The binder in this design run, a nanobody, covered one face of the bacterial toxin HicA, where a helix lies beside a patch of strands and nearby loops. That face mixes aromatic and aliphatic side chains with polar and positively charged ones. All structures and binding changes described here came from computation, with nothing measured experimentally.

Target sequence: MSQPIFQQLQHGQELSFNEVQRLIGQLGFRQVSLSRLHFIYAHDKVRELLSLQNADGKVKSWQLRQILYLVQKYQLEEV

Starting nanobody: QVQLVESGGGLVQPGRSLRLSCAASGYTVRFSLVAWYRQAPGKQRELVASIDGDGDTNYADSVKGRFTISRDNGKNTVYLQMNSLKPEDTAVYYCNVLGGLYWGQGTQVTVSS

Predicted structure:
């Protein structure tokens, strides 16, 4: 698990919200909804929906943990 | 499919306590912001309490010190402990996830003498 995107996400607390959105997009996540400022994403290989919030230009730590969990669980790679 | 089921509502006297449950299926409460809202007849739905994936909580001023939100990840359930209930707390209580994309059916809480 040494993919460049995974390594960047492991330091996701140093990334902006937009940078995290870009990285998950490169992994194949696509936005499917926006509800009360929650950006909702789906992925063809992932059963779970992913939610991100823009917290003053950053992503909340629990959301970063969810992303890393899903990348490992489903062995996601750059598309 | 995400489903939320609220339970634990009822008719109680002022000063008593109730514990509401929000049981989730098709969605993991561990990685979520779960919010409780309430709606009294003729009023707008208002935020009561929330808990996020880090365990950070928020409360409406009207319930601070009386209500406590908590999460049991093993049961995939979020709770609202409501102490020192007042008639003004009478409402249907709803939980939601994903910023309000999914809501439960609601559970009625009635506080009356």
């Amino acid at each position: 698990m040494s993919q460049p995107i995974f390594q960047q996400l492991q330091h996701g607390q140093e990334l902006s919200f937009n940078e995290v959105q870009r990285l998950i997009g490169q992994l194949g996540f696509r936005q499917v909804s926006l509800s009360r400022l929650h950006f909702i994403y789906a992925h063809d290989k992932v059963r779970e929906l992913l939610s991100l919030q823009n917290a003053d230009g950053k992503v909340k730590s629990w959301q970063l943990r969810q992303i890393l969990y899903l990348v490992q669980k489903y062995q996601l790679e750059e598309v | 499919q995400v489903q939320l089921v609220e339970s634990g509502g009822g008719l109680v006297q002022p000063g008593r306590s109730l514990r509401l449950s929000c049981a989730a299926s098709g969605y993991t409460v561990r990685f979520s912001l779960v919010a409780w809202y309430r709606q009294a007849p003729g009023k707008q739905r208002e935020l009561v309490a929330s808990i996020d994936g880090d365990g950070d909580t928020n409360y409406a001023d009207s319930v601070k010190g009386r209500f406590t939100i908590s999460r049991d990840n093993g049961k995939n359930t979020v709770y609202l402990q409501m102490n020192s209930l007042k008639p003004e707390d009478t409402a249907v209580y709803y939980c939601n996830v994903l910023g309000g994309l999914y809501w439960g059916q609601g559970t009625q809480v009635t506080v009356s003498s």

Residues were numbered sequentially along each chain, without an antibody numbering scheme, and replacements always refer to the binder. Initially, binder F31 in CDR1 lay against R65, Q66 and Y69 of the target helix, while binder L33, D52 and D54 gathered around target W62. In CDR3, L98 and L101 covered target I40. A script chose the replacements and applied each set to the running best, initially the starting design.

Step 1 combined S32G in CDR1 with L101I in CDR3, and computed binding went down. S32 had only grazed target W62, whereas L101 had rested on target I40. The variant could not be placed reliably on the target. Glycine may have loosened the loop, or isoleucine's branching near the backbone may have fitted poorly. Both were dropped.

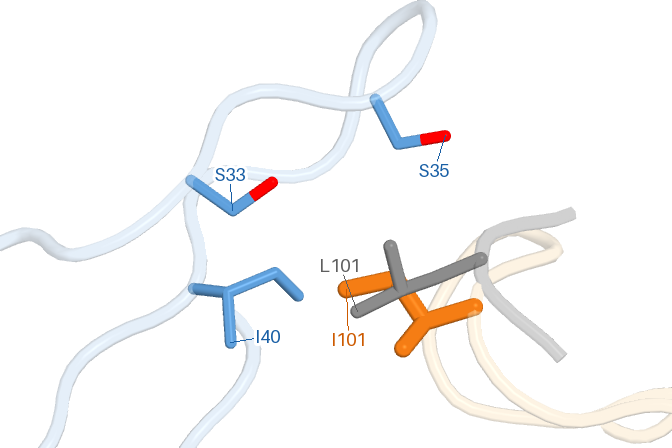
L101I near target S33, S35 and I40, with the old side chain gray, the new one orange and target residues blue. Here and below, any dashes link polar atoms that lie close in one sampled model; some don't hold up in repeat predictions, and the text doesn't count them.

In step 2, L33A in CDR1 and D54Q in CDR2 made the modelled interaction much weaker. Both original residues had touched target W62, and D54 had also formed a hydrogen bond to target S61 and a salt bridge with R65. No dependable binding arrangement emerged. Alanine offers the tryptophan little surface, and the longer glutamine may have overshot its polar partners. The starting design stayed.

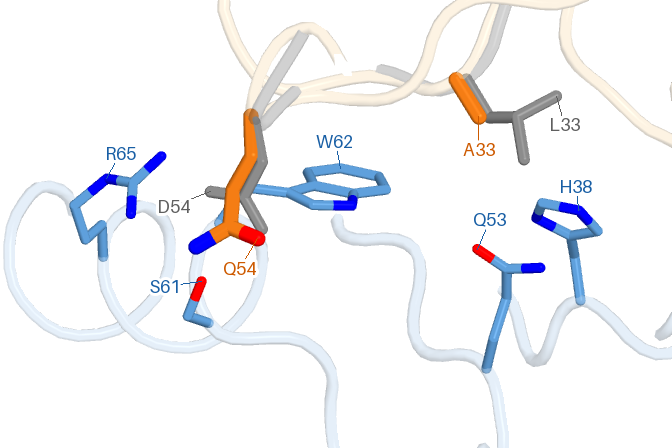
D54Q and L33A overlaid on the earlier pose, near target S61, W62 and R65.

With D52H, G53L and L101I in step 3, computed binding fell sharply. In CDR2, D52 had lain against target W62 and the backbone of G53 had hydrogen-bonded to target R65. The variant's position was uncertain, so crowding beside the helix was only a possible explanation. None was kept.

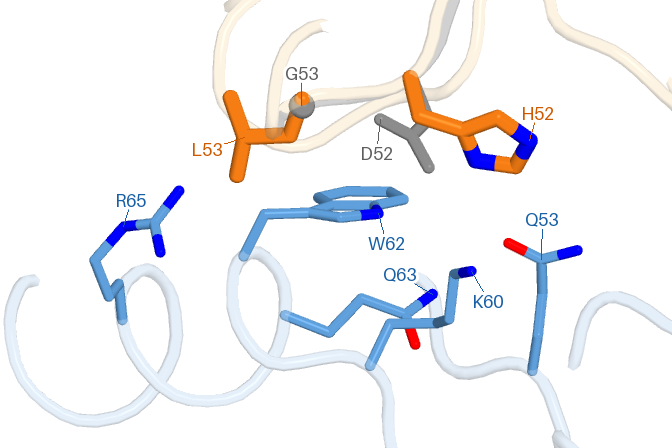
D52H and G53L overlaid on the earlier pose, near target K60, W62 and R65.

Step 4 brought S32A, L33E and D54N, and the modelled interaction got stronger. A32 brushed target W62 as serine had, while E33 traded leucine's close contact with W62 for light contact with it and with target H38 and Q53. N54 lost the salt bridge but hydrogen-bonded to target S61 and R65 and stayed against W62. Asparagine's similar size probably let it fill aspartate's place, though the contacts did not explain the gain. This became the running best.

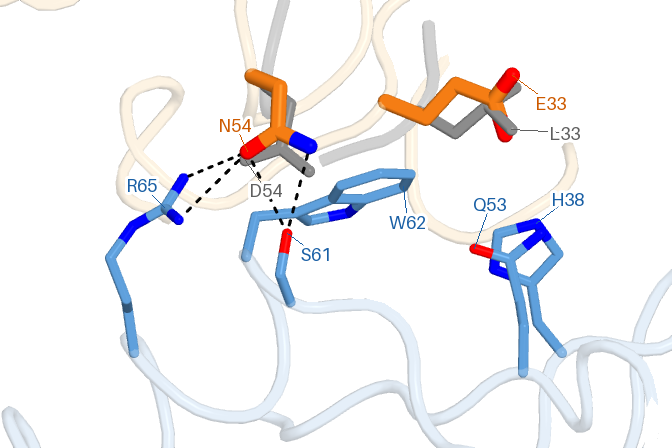
D54N and L33E among target H38, Q53, S61, W62 and R65.

G26R and R30G, both in CDR1, left computed binding about level in step 5. R26 gained a backbone-to-backbone hydrogen bond with target L49, and G30 lost a faint contact with target Y69. Binder Y27 settled against target L49 and S51, but L98 moved from target I40 and L49 to H38. Gains and losses may have cancelled, and the pair was not adopted.

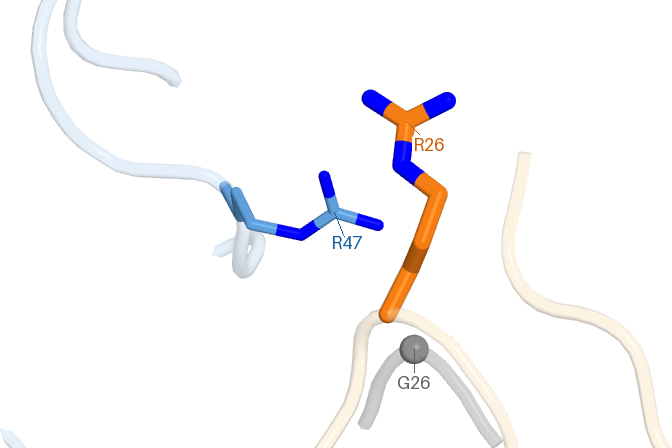
G26R beside target R47.

Step 6 made the single replacement G53Y, and the modelled interaction became far weaker. Glycine's backbone had bonded to target R65, and with tyrosine there was no trustworthy placement. This CDR2 turn probably lacked room for a large side chain, or needed a backbone shape that glycine adopts most easily. Glycine stayed.

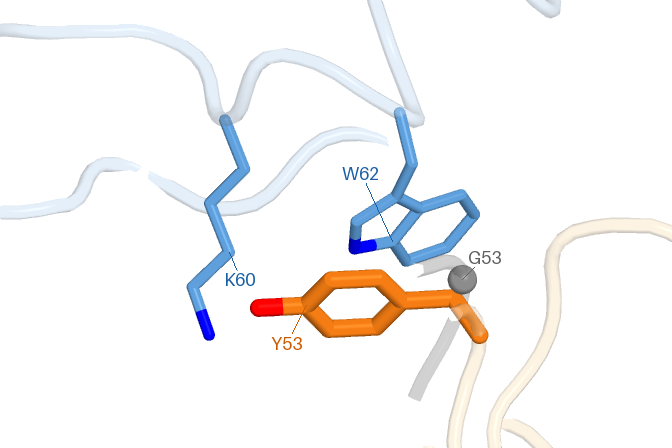
G53Y near target K60 and W62.

After N54D and G100Y in step 7, computed binding dropped steeply. N54 had bonded to target S61 and R65, while G100 in CDR3 had skimmed target S35 and R36. The variant had no well-defined position. Since aspartate had been accommodated in the starting design, the bulky tyrosine was a plausible cause, though it was not tested alone. Both were discarded.

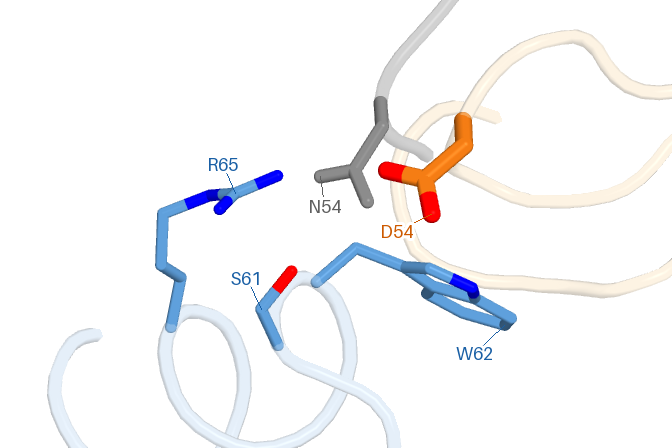
N54D beside target S61, W62 and R65.

Step 8 introduced Y27F, G99S and Y102F, with little change in the modelled interaction. F27 still brushed target L49 and S51, and F102 lay against L49 as tyrosine had, suggesting that neither hydroxyl mattered much at this stage. In CDR3, S99 hydrogen-bonded to target H38 in place of glycine's backbone bonds to target S35 and R36. The running best was unchanged.

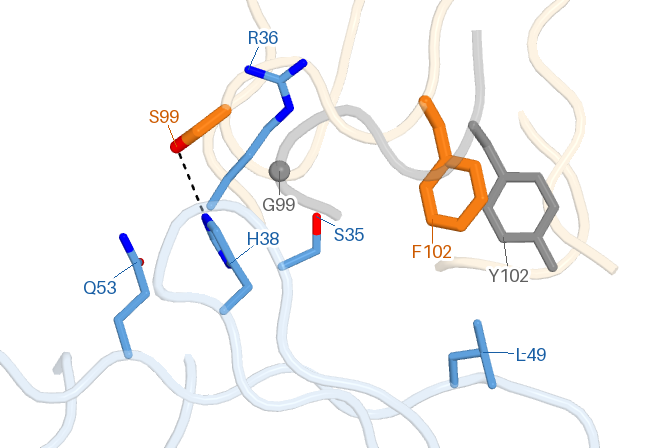
G99S and Y102F near target S35, R36, H38 and L49.

In step 9, G26F and L98E sent computed binding up. The nanobody shifted on the target, and F26, where glycine had made no lasting contact, lay against target R47 and paired its backbone with that of L49. E98 left leucine's partners, target I40, L49 and S51, to rest against H38 and bond to it through the backbone. An aromatic ring can stack on arginine, and glutamate suits polar surroundings, so either could have helped. Both were carried forward.

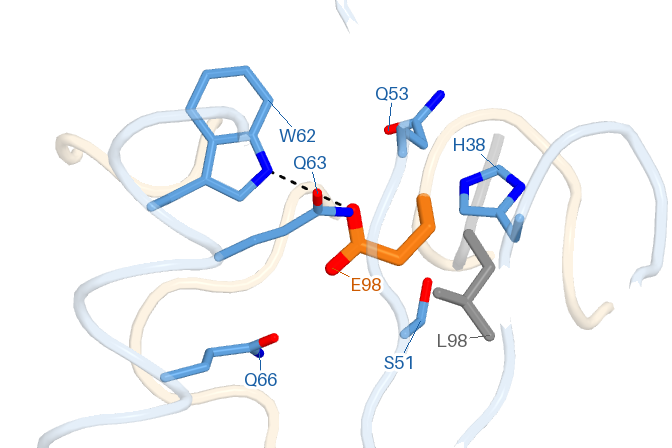
L98E near target H38, S51, W62 and Q63, with the old binder overlaid on the new pose.

Step 10 paired F26N with F31Q, and the modelled interaction weakened greatly. F26 had covered target R47, and F31 had spread across target W62, R65, Q66 and Y69. With polar amides replacing both CDR1 rings, no reliable complex was predicted, perhaps because too much flat contact surface was gone. The rings were retained.

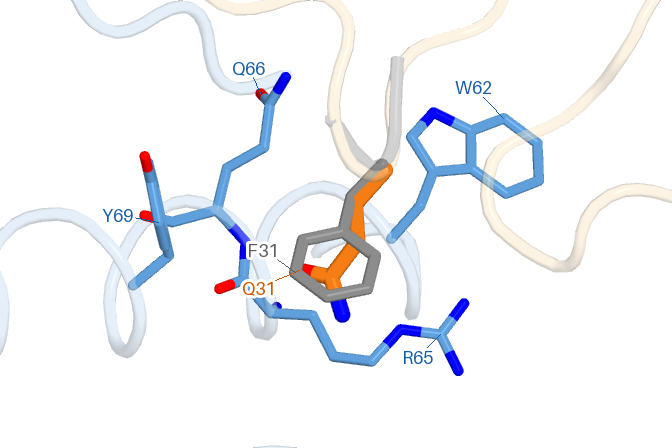
F31Q overlaid on the earlier pose, near target W62, R65, Q66 and Y69.

F31Y alone, in step 11, raised computed binding. Tyrosine stayed against target W62, R65 and Q66, though no longer against Y69. Nearby, binder E33 gained a salt bridge with target K60, and D52 lost contact with W62. A ring with a polar tip may suit this partly polar helix, although no hydrogen bond from the new hydroxyl was seen. This variant took over as the running best.

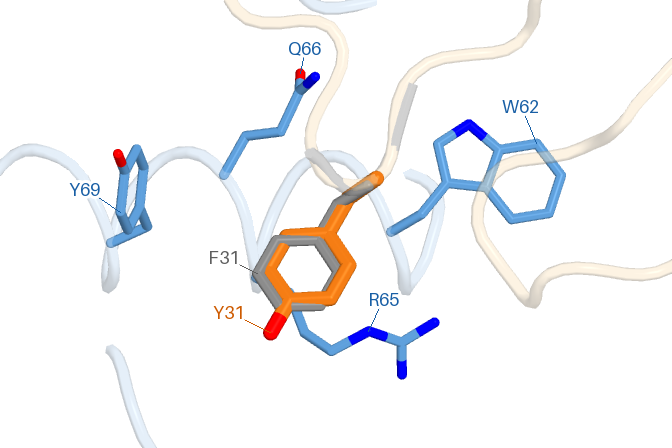
F31Y against target W62, R65, Q66 and Y69.

Step 12 applied R30E, Y31F and E33L in CDR1, and the modelled interaction got weaker. E30 lost arginine's backbone bond to target Q66 and its contact with Y69. F31 touched Y69 instead of target W62, and L33 only grazed W62 and could not form the salt bridge with target K60. Undoing the helpful F31Y probably contributed, and the set was dropped.

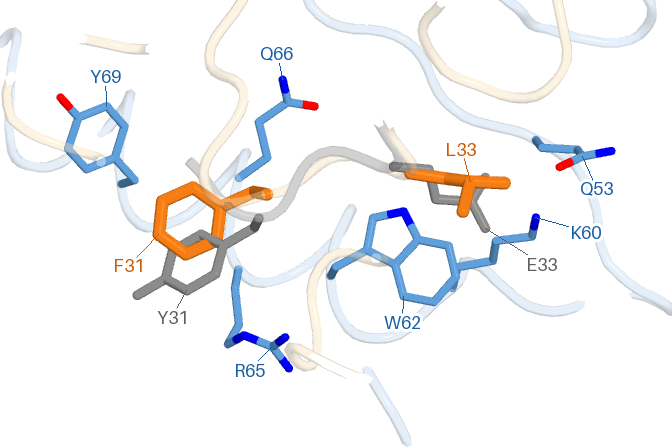
Y31F and E33L near target K60, W62, R65 and Y69.

Computed binding went down with L101V in step 13. Leucine had reached target S35, H38 and I40, whereas the shorter valine reached only H38. Binder E33 also lost its contacts with target K60 and W62. Together with the isoleucine variants, this suggested that leucine's reach and shape suited the strand surface better than a side chain branched near the backbone. Leucine stayed.

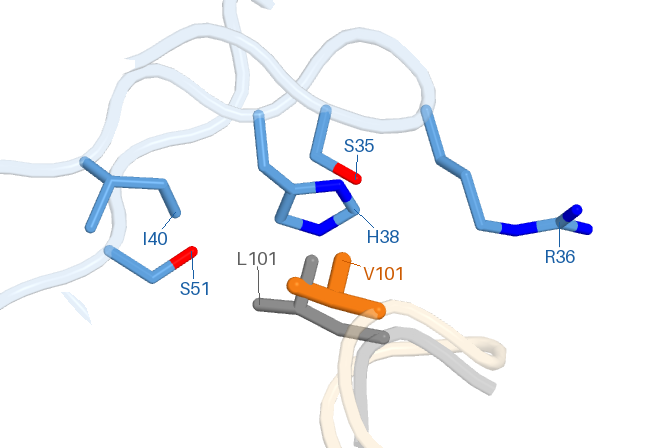
L101V near target S35, H38 and I40.

In step 14, Y31V and N54G left the modelled interaction far weaker. V31 kept target Q66 but lost W62 and R65, while G54 lost the hydrogen bond to R65 and scarcely reached W62. The nanobody shifted, bringing E33 onto target H38 and Q53 but taking F26 off target R47 and L49. Shrinking both side chains probably eroded the hold on the helix, and neither replacement was kept.

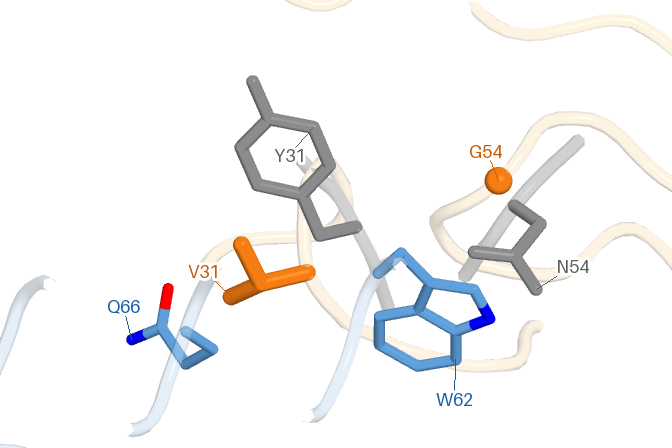
Y31V and N54G near target W62 and Q66, with the old binder overlaid on the new pose.

Step 15 joined V29I with R30E, and computed binding went up. Neither new CDR1 residue touched the target consistently, and arginine's contacts with target Q66 and Y69 were lost. Binder T28 gained a hydrogen bond to Y69, and V2 and Y27 moved from target L49 and S51 onto E48. The benefit may have been indirect, through loop shape or less positive charge near a basic surface. R30E had also been in a weaker combination and could not be credited alone. The pair entered the running best.

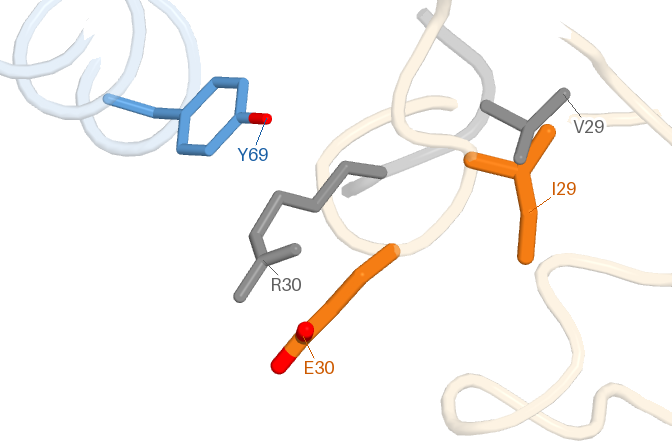
R30E and V29I near target Y69.

With E98Q and Y102L in CDR3, step 16 produced a large drop in computed binding. Q98 kept the backbone bond to target H38 and the contact with S51, but lost glutamate's hydrogen bonds to target W62 and Q63. Y102 had lain on target L49 and bonded to its backbone, whereas L102 made no lasting contact. A carboxylate accepts hydrogen bonds more strongly than an amide, and leucine has no hydroxyl, so both may have contributed. They were set aside.

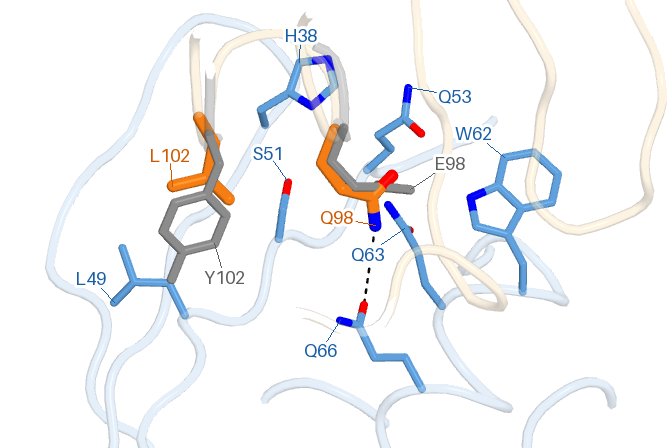
E98Q and Y102L near target H38, L49, W62 and Q63.

The modelled interaction held roughly steady with T28H in step 17. Histidine kept the CDR1 backbone bond to target Q66 and still leaned on Y69, but lost threonine's hydrogen bond to Y69. That bond therefore seemed dispensable or compensated for. Threonine remained in the running best.

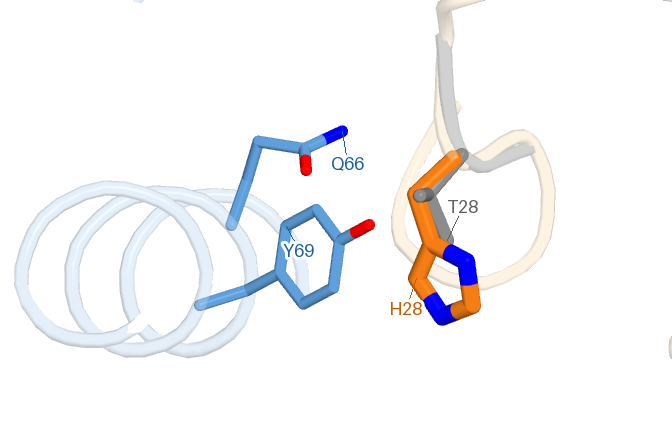
T28H beside target Q66 and Y69.

Step 18 combined F26N, G53I and E98M, and computed binding fell a long way. The variant could not be positioned with confidence. It lacked the ring that had covered target R47, the glycine that had bonded to R65 and the carboxylate that had reached W62 and Q63. Any of these losses could have been responsible, and none was carried forward.

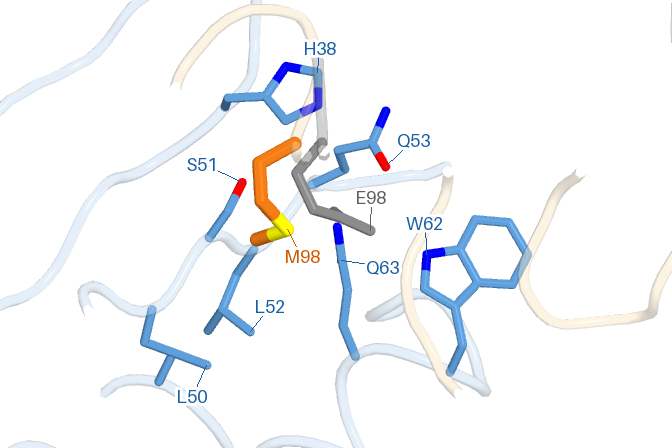
E98M overlaid on the earlier pose, near target H38, S51, W62 and Q63.

D52L and G53I, in step 19, made the modelled interaction much weaker. D52 had rested on target W62 and G53 had bonded to R65, and the variant yielded no credible placement. Every replacement of G53 had now ended this way, consistent with a turn that needed glycine, so the effect of D52L remained unclear. Both were dropped.

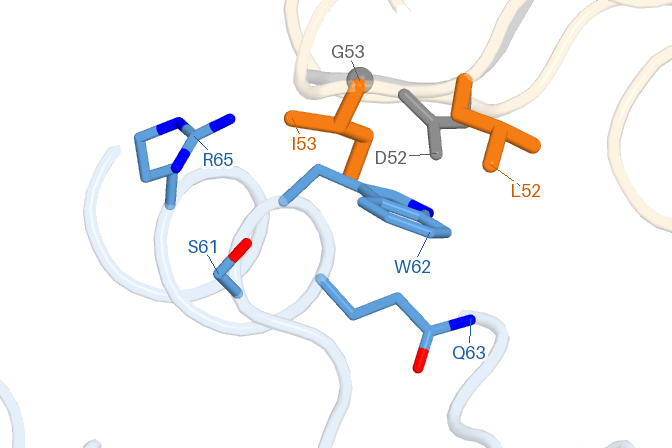
G53I and D52L overlaid on the earlier pose, near target S61, W62 and R65.

The overall best was the design from step 15, carrying G26F, V29I, R30E, F31Y, S32A, L33E, D54N and L98E. Its computed binding was far stronger than that of the starting design, and its interface was predicted with confidence.

Final nanobody: QVQLVESGGGLVQPGRSLRLSCAASFYTIEYAEVAWYRQAPGKQRELVASIDGNGDTNYADSVKGRFTISRDNGKNTVYLQMNSLKPEDTAVYYCNVEGGLYWGQGTQVTVSS

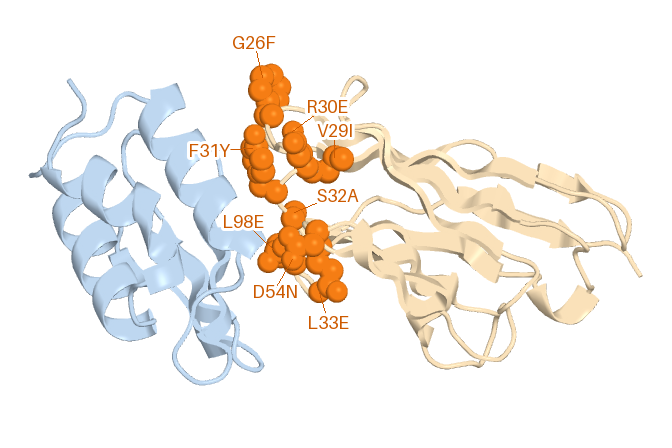
The final complex, with the target pale blue, the binder pale orange and side chains that differ from the start as orange spheres.

On the target helix, the predictions favored an aromatic residue at binder position 31, with tyrosine ahead of phenylalanine, covering target R65, Q66 and Y69. They favored binder E33, D52 and N54 around target W62, with the short asparagine bonding to S61 and R65, and glycine at binder position 53. Threonine or histidine served at binder position 28, whose backbone bonded to target Q66.

Across the target's strands and loops, the predictions favored glutamate at binder position 98, lying by H38 and S51 and bonding to W62 and Q63. They also favored leucine at binder position 101 over I40 and L49, and aromatic rings at 26 and 102 against R47 and L49 respectively. The clearest things to avoid were bulk at binder position 53 and valine at 101. Removing the rings at 26, 31 or 102, the carboxylate at 98 or the glycine at 100 also accompanied large predicted losses, though only in combination with other replacements.